Interviewer: The target is a DUF2190 family protein from a Candidatus Woesearchaeota archaeon: MAIITSYPVVQPEKGDYLIGSKIDNTGGQVNPTKNFTVESVVNVVFSGLPKYQDNAAALAGGLAVGQQYQTNGLGAAPLNVAGIVMIVQ

The starting antibody Fv, numbered sequentially along each chain, is: VH: QVQLKQSDAELVKPGASVKISCKASGYTSTYAVDHWVKQKPEQGLDWIGYILLEDGITKYNEKFKDKVTLTADKSSSTASMHLNSLTSEDSAVYFCKRNVQGLQYWGQGTTLTVSS VL: DILMTQSHKFMSTSVGDRVSITCKASQDVQYMVAWYQQKPGRSPKVLIYSASNRYTGVPDRFTGSGSGTDFTLTISNVQSEDLTDYFCQQTQDSPQTFGVGTKLELK

This is the structural model for those sequences.
């Protein structure tokens, strides 16, 4: 079994695979090992950003300075549009 | 080690006002958020609101908006909660909780007793 | 306001058992749920943040799970010191509401 650090470091492409465990939320873990494309992992990361109206709400929700969130559309202009990626200040 | 120290227990008469303070020691940070929470005996926790120490931005639970005013002094890392027009329904333990860079710290609680 | 419902106010267990305490949000709060332990006369102590992350210093027997509206705190190998109160809180929306709590007591 090879140690991961013995492999060359390469630039991935979006169609490349990562191996991981897929959790079945219906009652247990059955046949969990799956391939995930790089693209699918990236899409999950961005769709999972916490939603806050503005910087104050993000801090109050427990985010630290430098963490990312997306707007929920409930802020004052110009933050009254959902889906704007923000960095906590 | 960061610690929050709240002001001492208060016994007050109906109609009075009180100020409960919450001071941090062990660090100073302008990115801190101070939350306030009310707990009546054998009951759950009610979220009152927060204040950002950096700029004084506040958010209140509507249920407390006419009762509570939050203030902050960032130079001393102190947040204060002002309660007005006290009634027996305001008798509770009040906690401050400070969020700092993803960490949270709780004050020891301040018991407020409103008795005629 | 988002209602956080803990369906059991009391739960009985024995030392060494596994117990799960549930919390349901009235609307989607993503992963923005924290779990707290509170002993009588003491301040709440955070156990879990962001639904599943153990706070520093919290024993491995405490695990959090769930997302969206359904959340669970699981205590494996219950110890006598764990027989106290547990609250969930959503931290996504103001007011950042708490569940009414679940008291874990000896069977």
């Amino acid at each position: 079994m090879a140690i991961i650090t013995s492999y060359p470091v390469v630039q991935p492409e979006k169609g490349d695979y990562l191996i991981g465990s897929k959790i079945d939320n219906t009652g247990g873990q059955v046949n969990p090992t799956k391939n995930f494309t790089v693209e699918s992992v990236v899409n999950v990361v961005f769709s999972g950003l916490p939603k806050y109206q503005d910087n104050a709400a993000a801090l109050a929700g427990g985010l630290a300075v430098g963490q990312q969130y997306q707007t929920n559309g409930l802020g004052a202009a110009p933050l009254n549009v959902a889906g704007i990626v923000m960095i906590v200040q | 080690q960061v610690q929050l120290k709240q002001s001492d227990a208060e016994l007050v008469k109906p109609g009075a006002s009180v100020k409960i303070s919450c001071k941090a020691s062990g660090y100073t940070s302008t990115y801190a958020v101070d939350h306030w929470v009310k707990q009546k005996p054998e009951q759950g926790l009610d979220w009152i609101g927060y204040i950002l120490l950096e700029d004084g931005i506040t958010k209140y639970n509507e249920k407390f908006k006419d009762k509570v005013t939050l203030t902050a002094d960032k130079s001393s890392s102190t947040a204060s909660m002002h309660l007005n027009s006290l009634t027996s329904e305001d008798s509770a333990v009040y906690f401050c909780k400070r969020n700092v860079q993803g960490l949270q710290y709780w004050g020891q609680g301040t018991t407020l007793t409103v008795s005629s | 306001d988002i209602l956080m419902t803990q369906s059991h106010k009391f739960m009985s267990t024995s030392v060494g058992d596994r117990v799960s305490i549930t919390c349901k949000a009235s609307q989607d709060v993503q992963y923005m749920v924290a779990w707290y332990q509170q002993k009588p006369g003491r301040s709440p102590k955070v156990l879990i943040y962001s639904a599943s992350n153990r706070y520093t210093g919290v024993p491995d027997r405490f695990t959090g799970s769930g997302s969206g509206t359904d959340f669970t705190l699981t205590i494996s190998n219950v110890q006598s010191e764990d027989l106290t109160d547990y609250f969930c809180q959503q931290t996504q929306d103001s007011p950042q509401t708490f569940g009414v709590g679940t008291k874990l007591e000896l069977k």

Designer: Every structure and outcome here is a computed prediction about the interface, not a measurement.

Interviewer: The first trial is heavy-chain p.Gln101Ile with light-chain p.Gln92Phe. Gln101 hydrogen-bonds to target Val65's backbone, and Gln92 grazes target Lys51 and Tyr52. What happens?

Designer: The modelled interface deteriorates sharply, leaving no reliable binding arrangement. Two polar side chains become hydrophobic at once, so neither can be singled out.

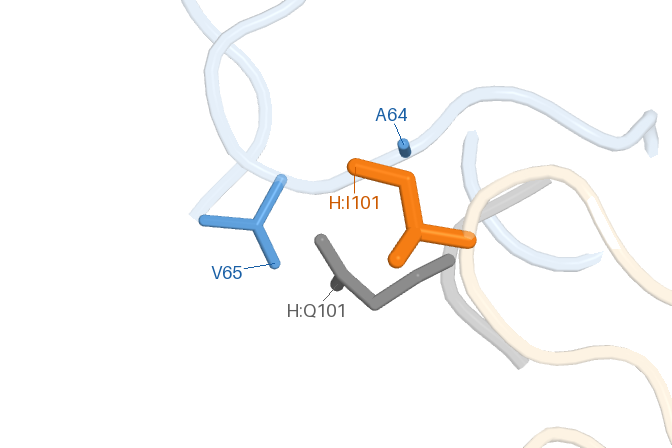
Heavy-chain p.Gln101Ile overlaid on the parent's pose near Ala64 and Val65, with the old side chain gray, the new orange and target residues blue. Only one of the repeated predictions is pictured each time, with dashes for its possible hydrogen bonds; a bond that most other predictions lack is treated as absent in the text.

Interviewer: What about heavy-chain p.Gln101Asn alone, shortening that partner of target Val65?

Designer: It outperforms in silico and becomes the parent. Asn keeps the hydrogen bond but rests less on Val65, while light-chain Met32 gains target Tyr52. Perhaps the shorter amide lets the antibody settle differently.

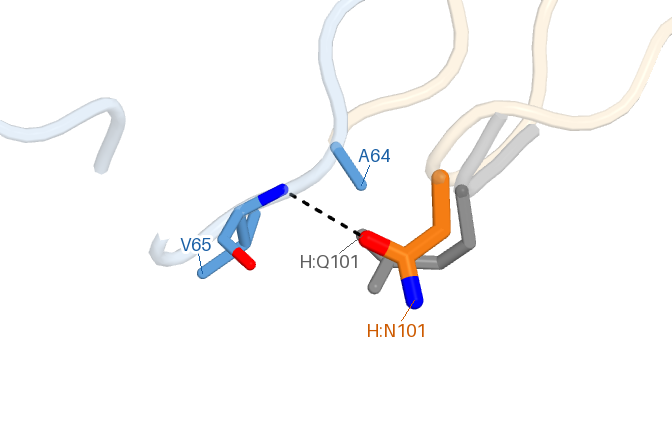
Heavy-chain p.Gln101Asn beside target Ala64 and Val65.

Interviewer: Heavy-chain Tyr50, in CDR-H2, lies against target Ala60. How does p.Tyr50Lys fare?

Designer: It is expected to hurt badly, and the complex cannot be placed with confidence. A flexible, charged chain is probably a poor substitute for a broad ring covering alanine's methyl group.

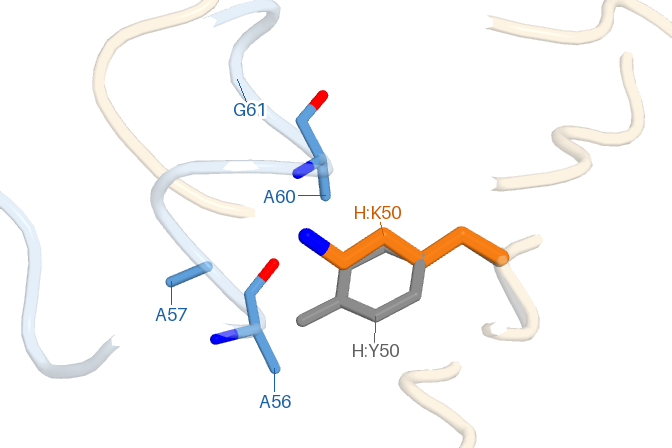
Heavy-chain p.Tyr50Lys overlaid on the parent's pose near target Ala57 and Ala60.

Interviewer: And light-chain p.Tyr31Asp, where the tyrosine only brushes target Gly48?

Designer: That underperforms severely in silico, with no dependable pose. So faint a contact doesn't explain it, though a short, negative side chain may be unwelcome here.

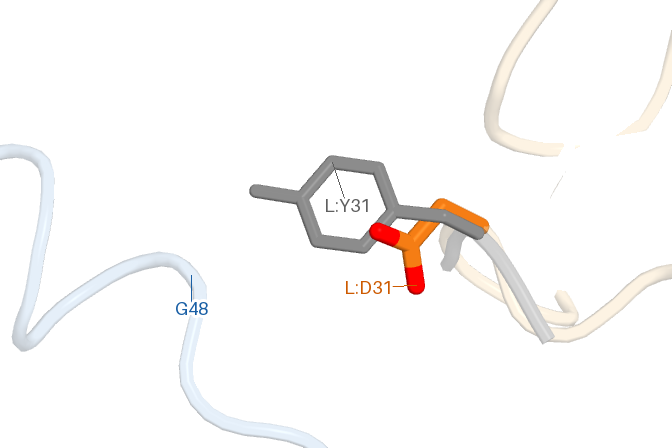
Light-chain p.Tyr31Asp overlaid on the parent's pose near target Gly48.

Interviewer: Next is heavy-chain p.Tyr50Lys/p.Asn99Thr. Tyr50 covers target Ala60, and Asn99 hydrogen-bonds to its backbone.

Designer: The modelled interface deteriorates greatly, and the pose is again uncertain. Lys50 does that alone, so we learn only that Thr99 doesn't rescue it.

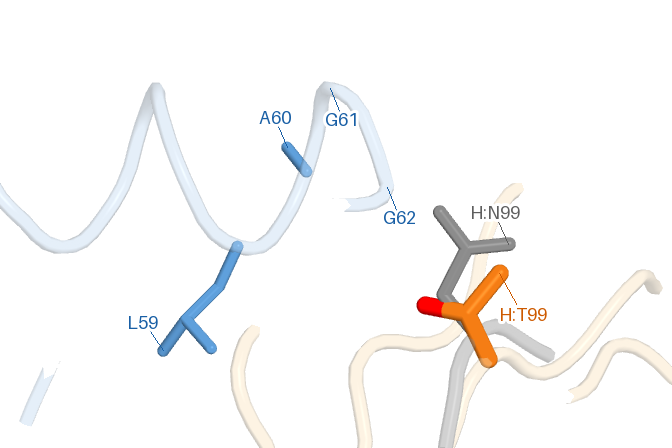
Heavy-chain p.Asn99Thr overlaid on the parent's pose near target Leu59 to Gly62.

Interviewer: Suppose heavy-chain p.Tyr50Leu, over target Ala60, joins light-chain p.Met32Val, where methionine touches target Pro50 and Tyr52?

Designer: The pair is expected to hurt a great deal, and no trustworthy complex emerges. Both replacements are hydrophobic but shorter, suggesting that reach or shape matters at one or both sites.

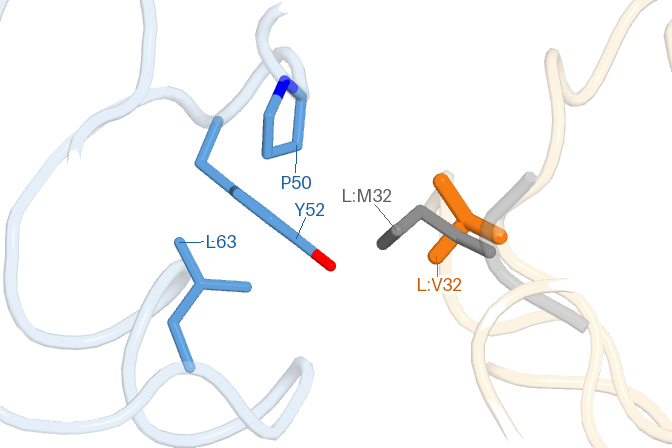
Light-chain p.Met32Val overlaid on the parent's pose near target Pro50, Tyr52 and Leu63.

Interviewer: Light-chain Tyr55, in CDR-L2, has no consistent contact with the target. What does p.Tyr55His do?

Designer: The modelled interface improves greatly, making this the parent. Histidine makes no steady contact either. Elsewhere, heavy-chain Asn101 gains target Ala64, while light-chain Gln30 and Tyr31 settle against target Leu49 and Pro50, respectively. Gln30 and heavy-chain Asn99 lose their hydrogen bonds to the target backbone. The effect seems indirect, perhaps through loop positioning, and the contacts don't explain its size.

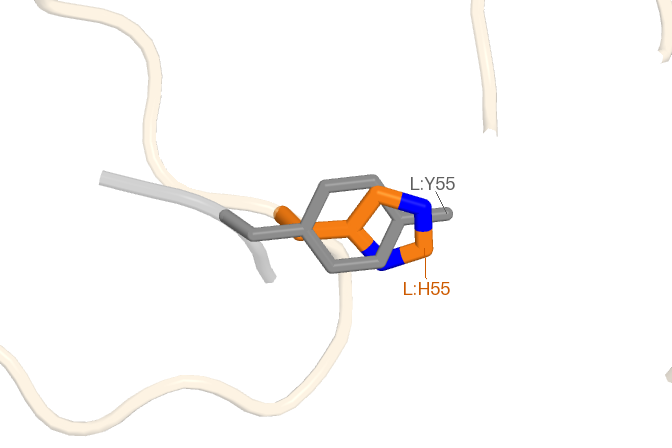
Light-chain p.Tyr55His, with no target residue close enough to draw.

Interviewer: How about heavy-chain p.Ile57Arg, where isoleucine leans on target Ala56?

Designer: It makes no real difference in silico, so the parent stays. Arginine keeps Ala56 and adds a salt bridge to target Asp54. If that pairing is exposed, it may barely repay the water it displaces.

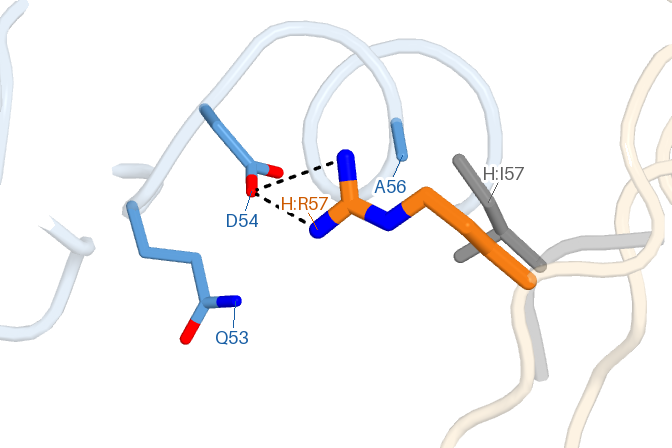
Heavy-chain p.Ile57Arg beside target Asp54 and Ala56.

Interviewer: Take heavy-chain p.Tyr31Gln with light-chain p.Gln92Met. Tyr31 contacts target Val65 and Gln89, and Gln92 now hydrogen-bonds to target Lys51's backbone.

Designer: This one underperforms in silico. Gln31 adds target Leu59 and a bond to Gln89's backbone, but Met92 only skims Lys51 and Tyr52. Heavy-chain Asn99 and light-chain Gln30 regain their bonds, while heavy-chain Asn101 loses its contacts. Methionine's inability to replace the amide's bond may contribute, though neither mutation is isolated.

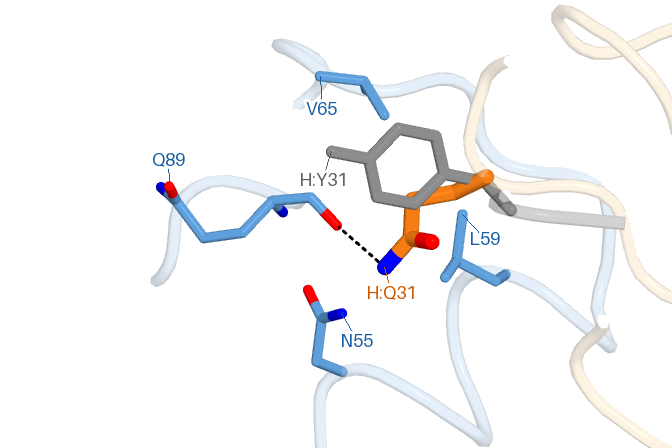
Heavy-chain p.Tyr31Gln beside target Leu59, Val65 and Gln89.

Interviewer: And heavy-chain p.Tyr31Thr with light-chain p.Gln30Ser? That tyrosine meets target Val65 and Gln89, and the glutamine lies along target Gly48 to Pro50.

Designer: Together they are expected to help, and both are carried forward. Thr31 touches target Leu59 instead, while Ser30 keeps Pro50 and hydrogen-bonds to Gly48's backbone. Heavy-chain Asn99 regains its bond to target Ala60, and light-chain Met32 reaches target Gly62. Smaller side chains may allow a snugger fit, but the credit can't be divided.

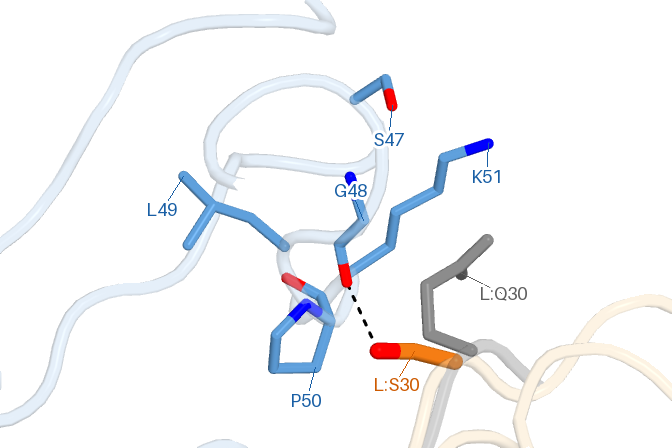
Light-chain p.Gln30Ser beside target Gly48, Leu49 and Pro50.

Interviewer: Heavy-chain Asn101 touches target Ala64 and bonds to Val65's backbone. What follows from p.Asn101Phe?

Designer: The modelled interface holds level, and Asn stays. The ring merely grazes Ala64, while heavy-chain Asn99 gains a bond to target Leu59's backbone, possibly offsetting the one lost.

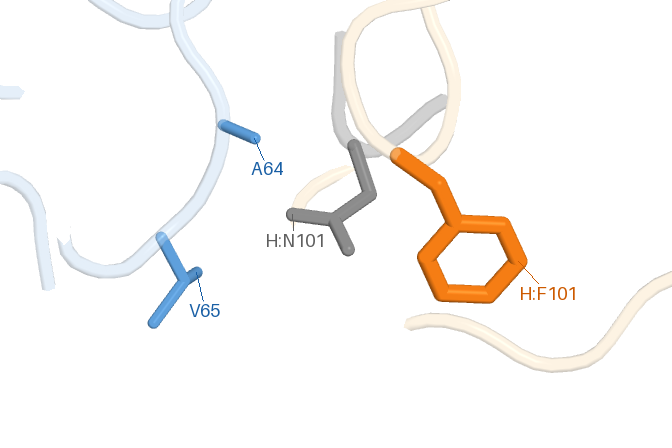
Heavy-chain p.Asn101Phe beside target Ala64 and Val65.

Interviewer: Consider light-chain p.Ser30Leu/p.Thr91Gln. Ser30 bonds to target Gly48's backbone. Thr91 bonds to target Gly61's backbone and, through its own backbone, to target Tyr52.

Designer: They underperform by a wide margin in silico. Leu30 touches Gly48 and Pro50, and Gln91 retains the Tyr52 bond, but the bonds to both glycines disappear. Despite small heavy-chain gains, light-chain Met32 loses target Gly62 and Gln92 loses Tyr52. Small hydroxyl side chains probably suit these close approaches to backbone.

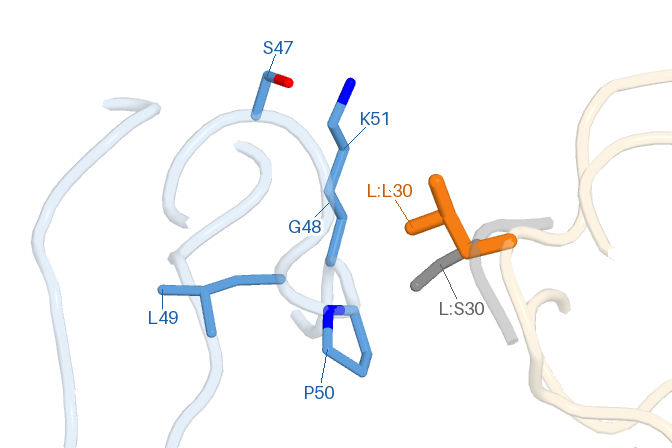
Light-chain p.Ser30Leu beside target Gly48 and Pro50.

Interviewer: What of heavy-chain p.Leu52Phe with light-chain p.Ser30Tyr? Leu52 touches target Ala56, and Ser30 engages target Gly48 and Pro50.

Designer: The modelled interface deteriorates. Phe52 adds target Leu59 and Tyr30 spreads from Gly48 to Lys51, yet the Gly48 bond goes, and light-chain Gln92 again loses target Tyr52. Either ring may cost more in fit than it adds in coverage.

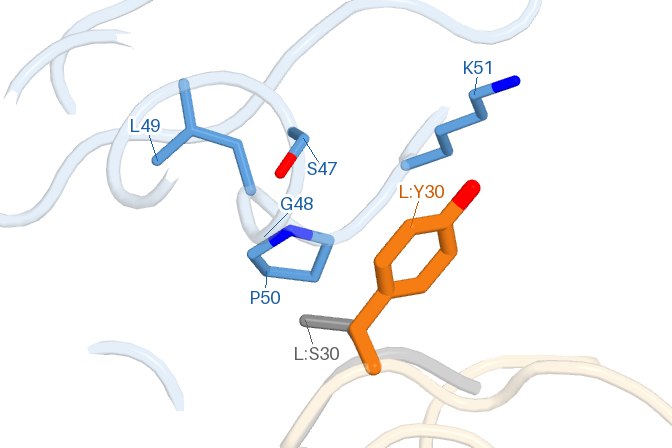
Light-chain p.Ser30Tyr beside target Gly48 to Lys51.

Interviewer: Heavy-chain Gly102, in CDR-H3, sits just within reach of target Gly62 to Ala64. And p.Gly102Asp?

Designer: It is expected to be neutral and isn't kept. Aspartate rests against Ala64, so there seems to be room, but its charge finds no partner on the target.

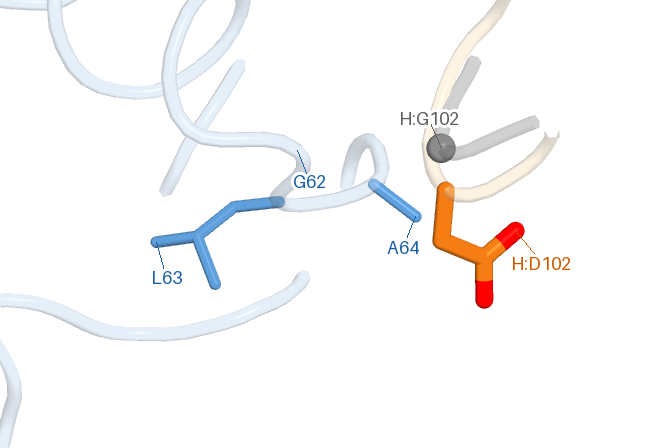
Heavy-chain p.Gly102Asp beside target Gly62, Leu63 and Ala64.

Interviewer: How does heavy-chain p.Asn101Lys do, replacing the amide that engages target Ala64 and Val65?

Designer: It ties with the parent in silico, so Asn remains. Like phenylalanine, lysine only brushes Ala64, and heavy-chain Asn99 picks up target Leu59's backbone. The Val65 bond appears dispensable in this parent.

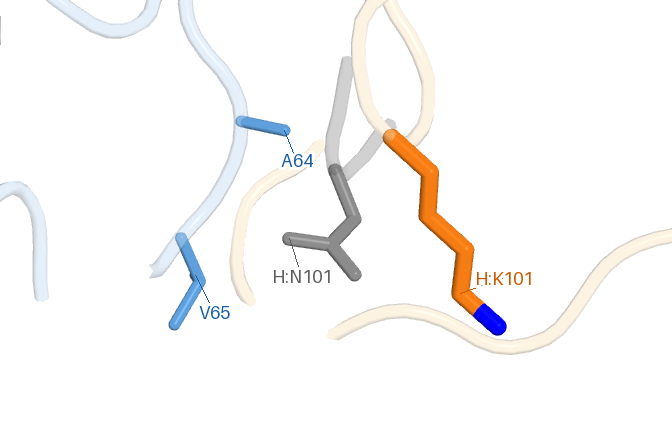
Heavy-chain p.Asn101Lys beside target Ala64 and Val65.

Interviewer: Now light-chain p.Thr91Ile/p.Gln92Tyr, in CDR-L3. The old side chains bond to the backbones of target Gly61 and Lys51, respectively, and both residues engage target Tyr52.

Designer: This is expected to hurt severely, with no credible pose. Isoleucine lacks threonine's hydroxyl and tyrosine is bulkier than glutamine, so lost bonds or crowding could be responsible.

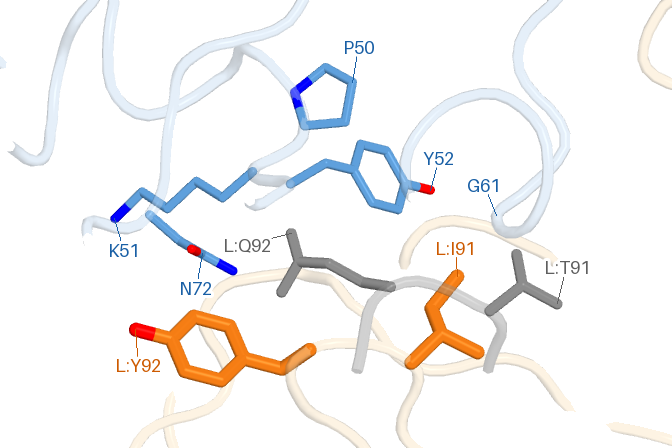
Light-chain p.Thr91Ile/p.Gln92Tyr overlaid on the parent's pose near target Lys51, Tyr52 and Gly61.

Interviewer: And light-chain p.Tyr31Arg/p.Gln96Tyr? Tyr31 touches target Pro50, and Gln96 bonds to target Ala60's backbone.

Designer: The modelled interface is about as good as before, so the parent stands. Arg31 keeps Pro50, Tyr96 makes only glancing contacts, and both the Gln96 and light-chain Ser30 bonds vanish. Arginine's long stem may cover proline as tyrosine does, which aspartate probably could not.

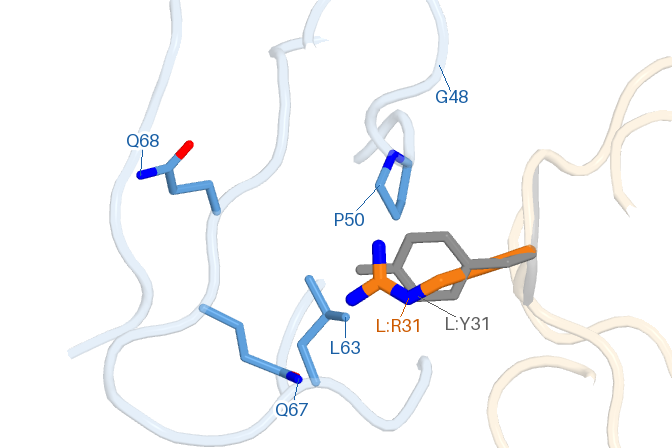
Light-chain p.Tyr31Arg beside target Gly48, Pro50 and Leu63.

Interviewer: Which design comes out best?

Designer: The one with heavy-chain p.Tyr31Thr/p.Gln101Asn and light-chain p.Gln30Ser/p.Tyr55His. It far outperforms the start in silico, with a confidently predicted interface: VH: QVQLKQSDAELVKPGASVKISCKASGYTSTTAVDHWVKQKPEQGLDWIGYILLEDGITKYNEKFKDKVTLTADKSSSTASMHLNSLTSEDSAVYFCKRNVNGLQYWGQGTTLTVSS VL: DILMTQSHKFMSTSVGDRVSITCKASQDVSYMVAWYQQKPGRSPKVLIYSASNRHTGVPDRFTGSGSGTDFTLTISNVQSEDLTDYFCQQTQDSPQTFGVGTKLELK

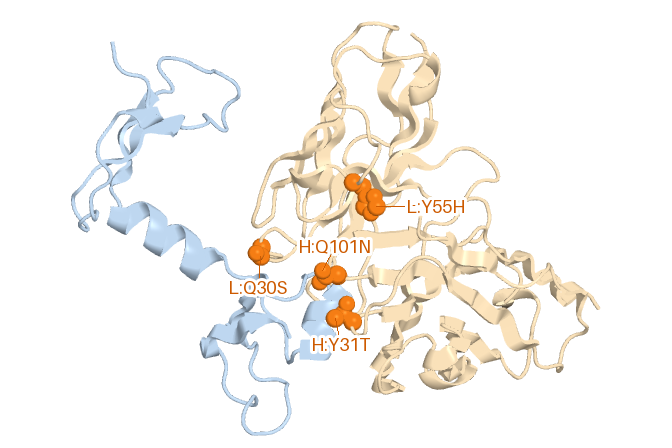
The final complex, with the target pale blue, the binder pale orange and changed side chains as orange spheres.

Interviewer: What does this target want from a binder?

Designer: The predictions favor close nonpolar contact plus neutral polar groups that reach exposed backbone. The target's Ala56 to Ala60 helical patch is covered by heavy-chain Val33, Tyr50, Leu52 and Ile57, with small Thr31 alongside. Heavy-chain His35 and Asn99 and light-chain Gln96 bond to Ala60's backbone. Around target Gly48 to Tyr52 and Gly61, the preferred light-chain residues are small hydroxyls at 30 and 91, long side chains at 31 and 32, and an amide at 92, although most of that evidence comes from paired mutations. Away from the contacts, histidine is favored at light-chain 55.

Heavy-chain 57, 101 and 102 tolerate some variety, but an added charge brings no predicted gain. The models argue against lysine at heavy-chain 50, aspartate at light-chain 31 and, more tentatively, bulkier or more hydrophobic replacements at light-chain 30, 91 and 92.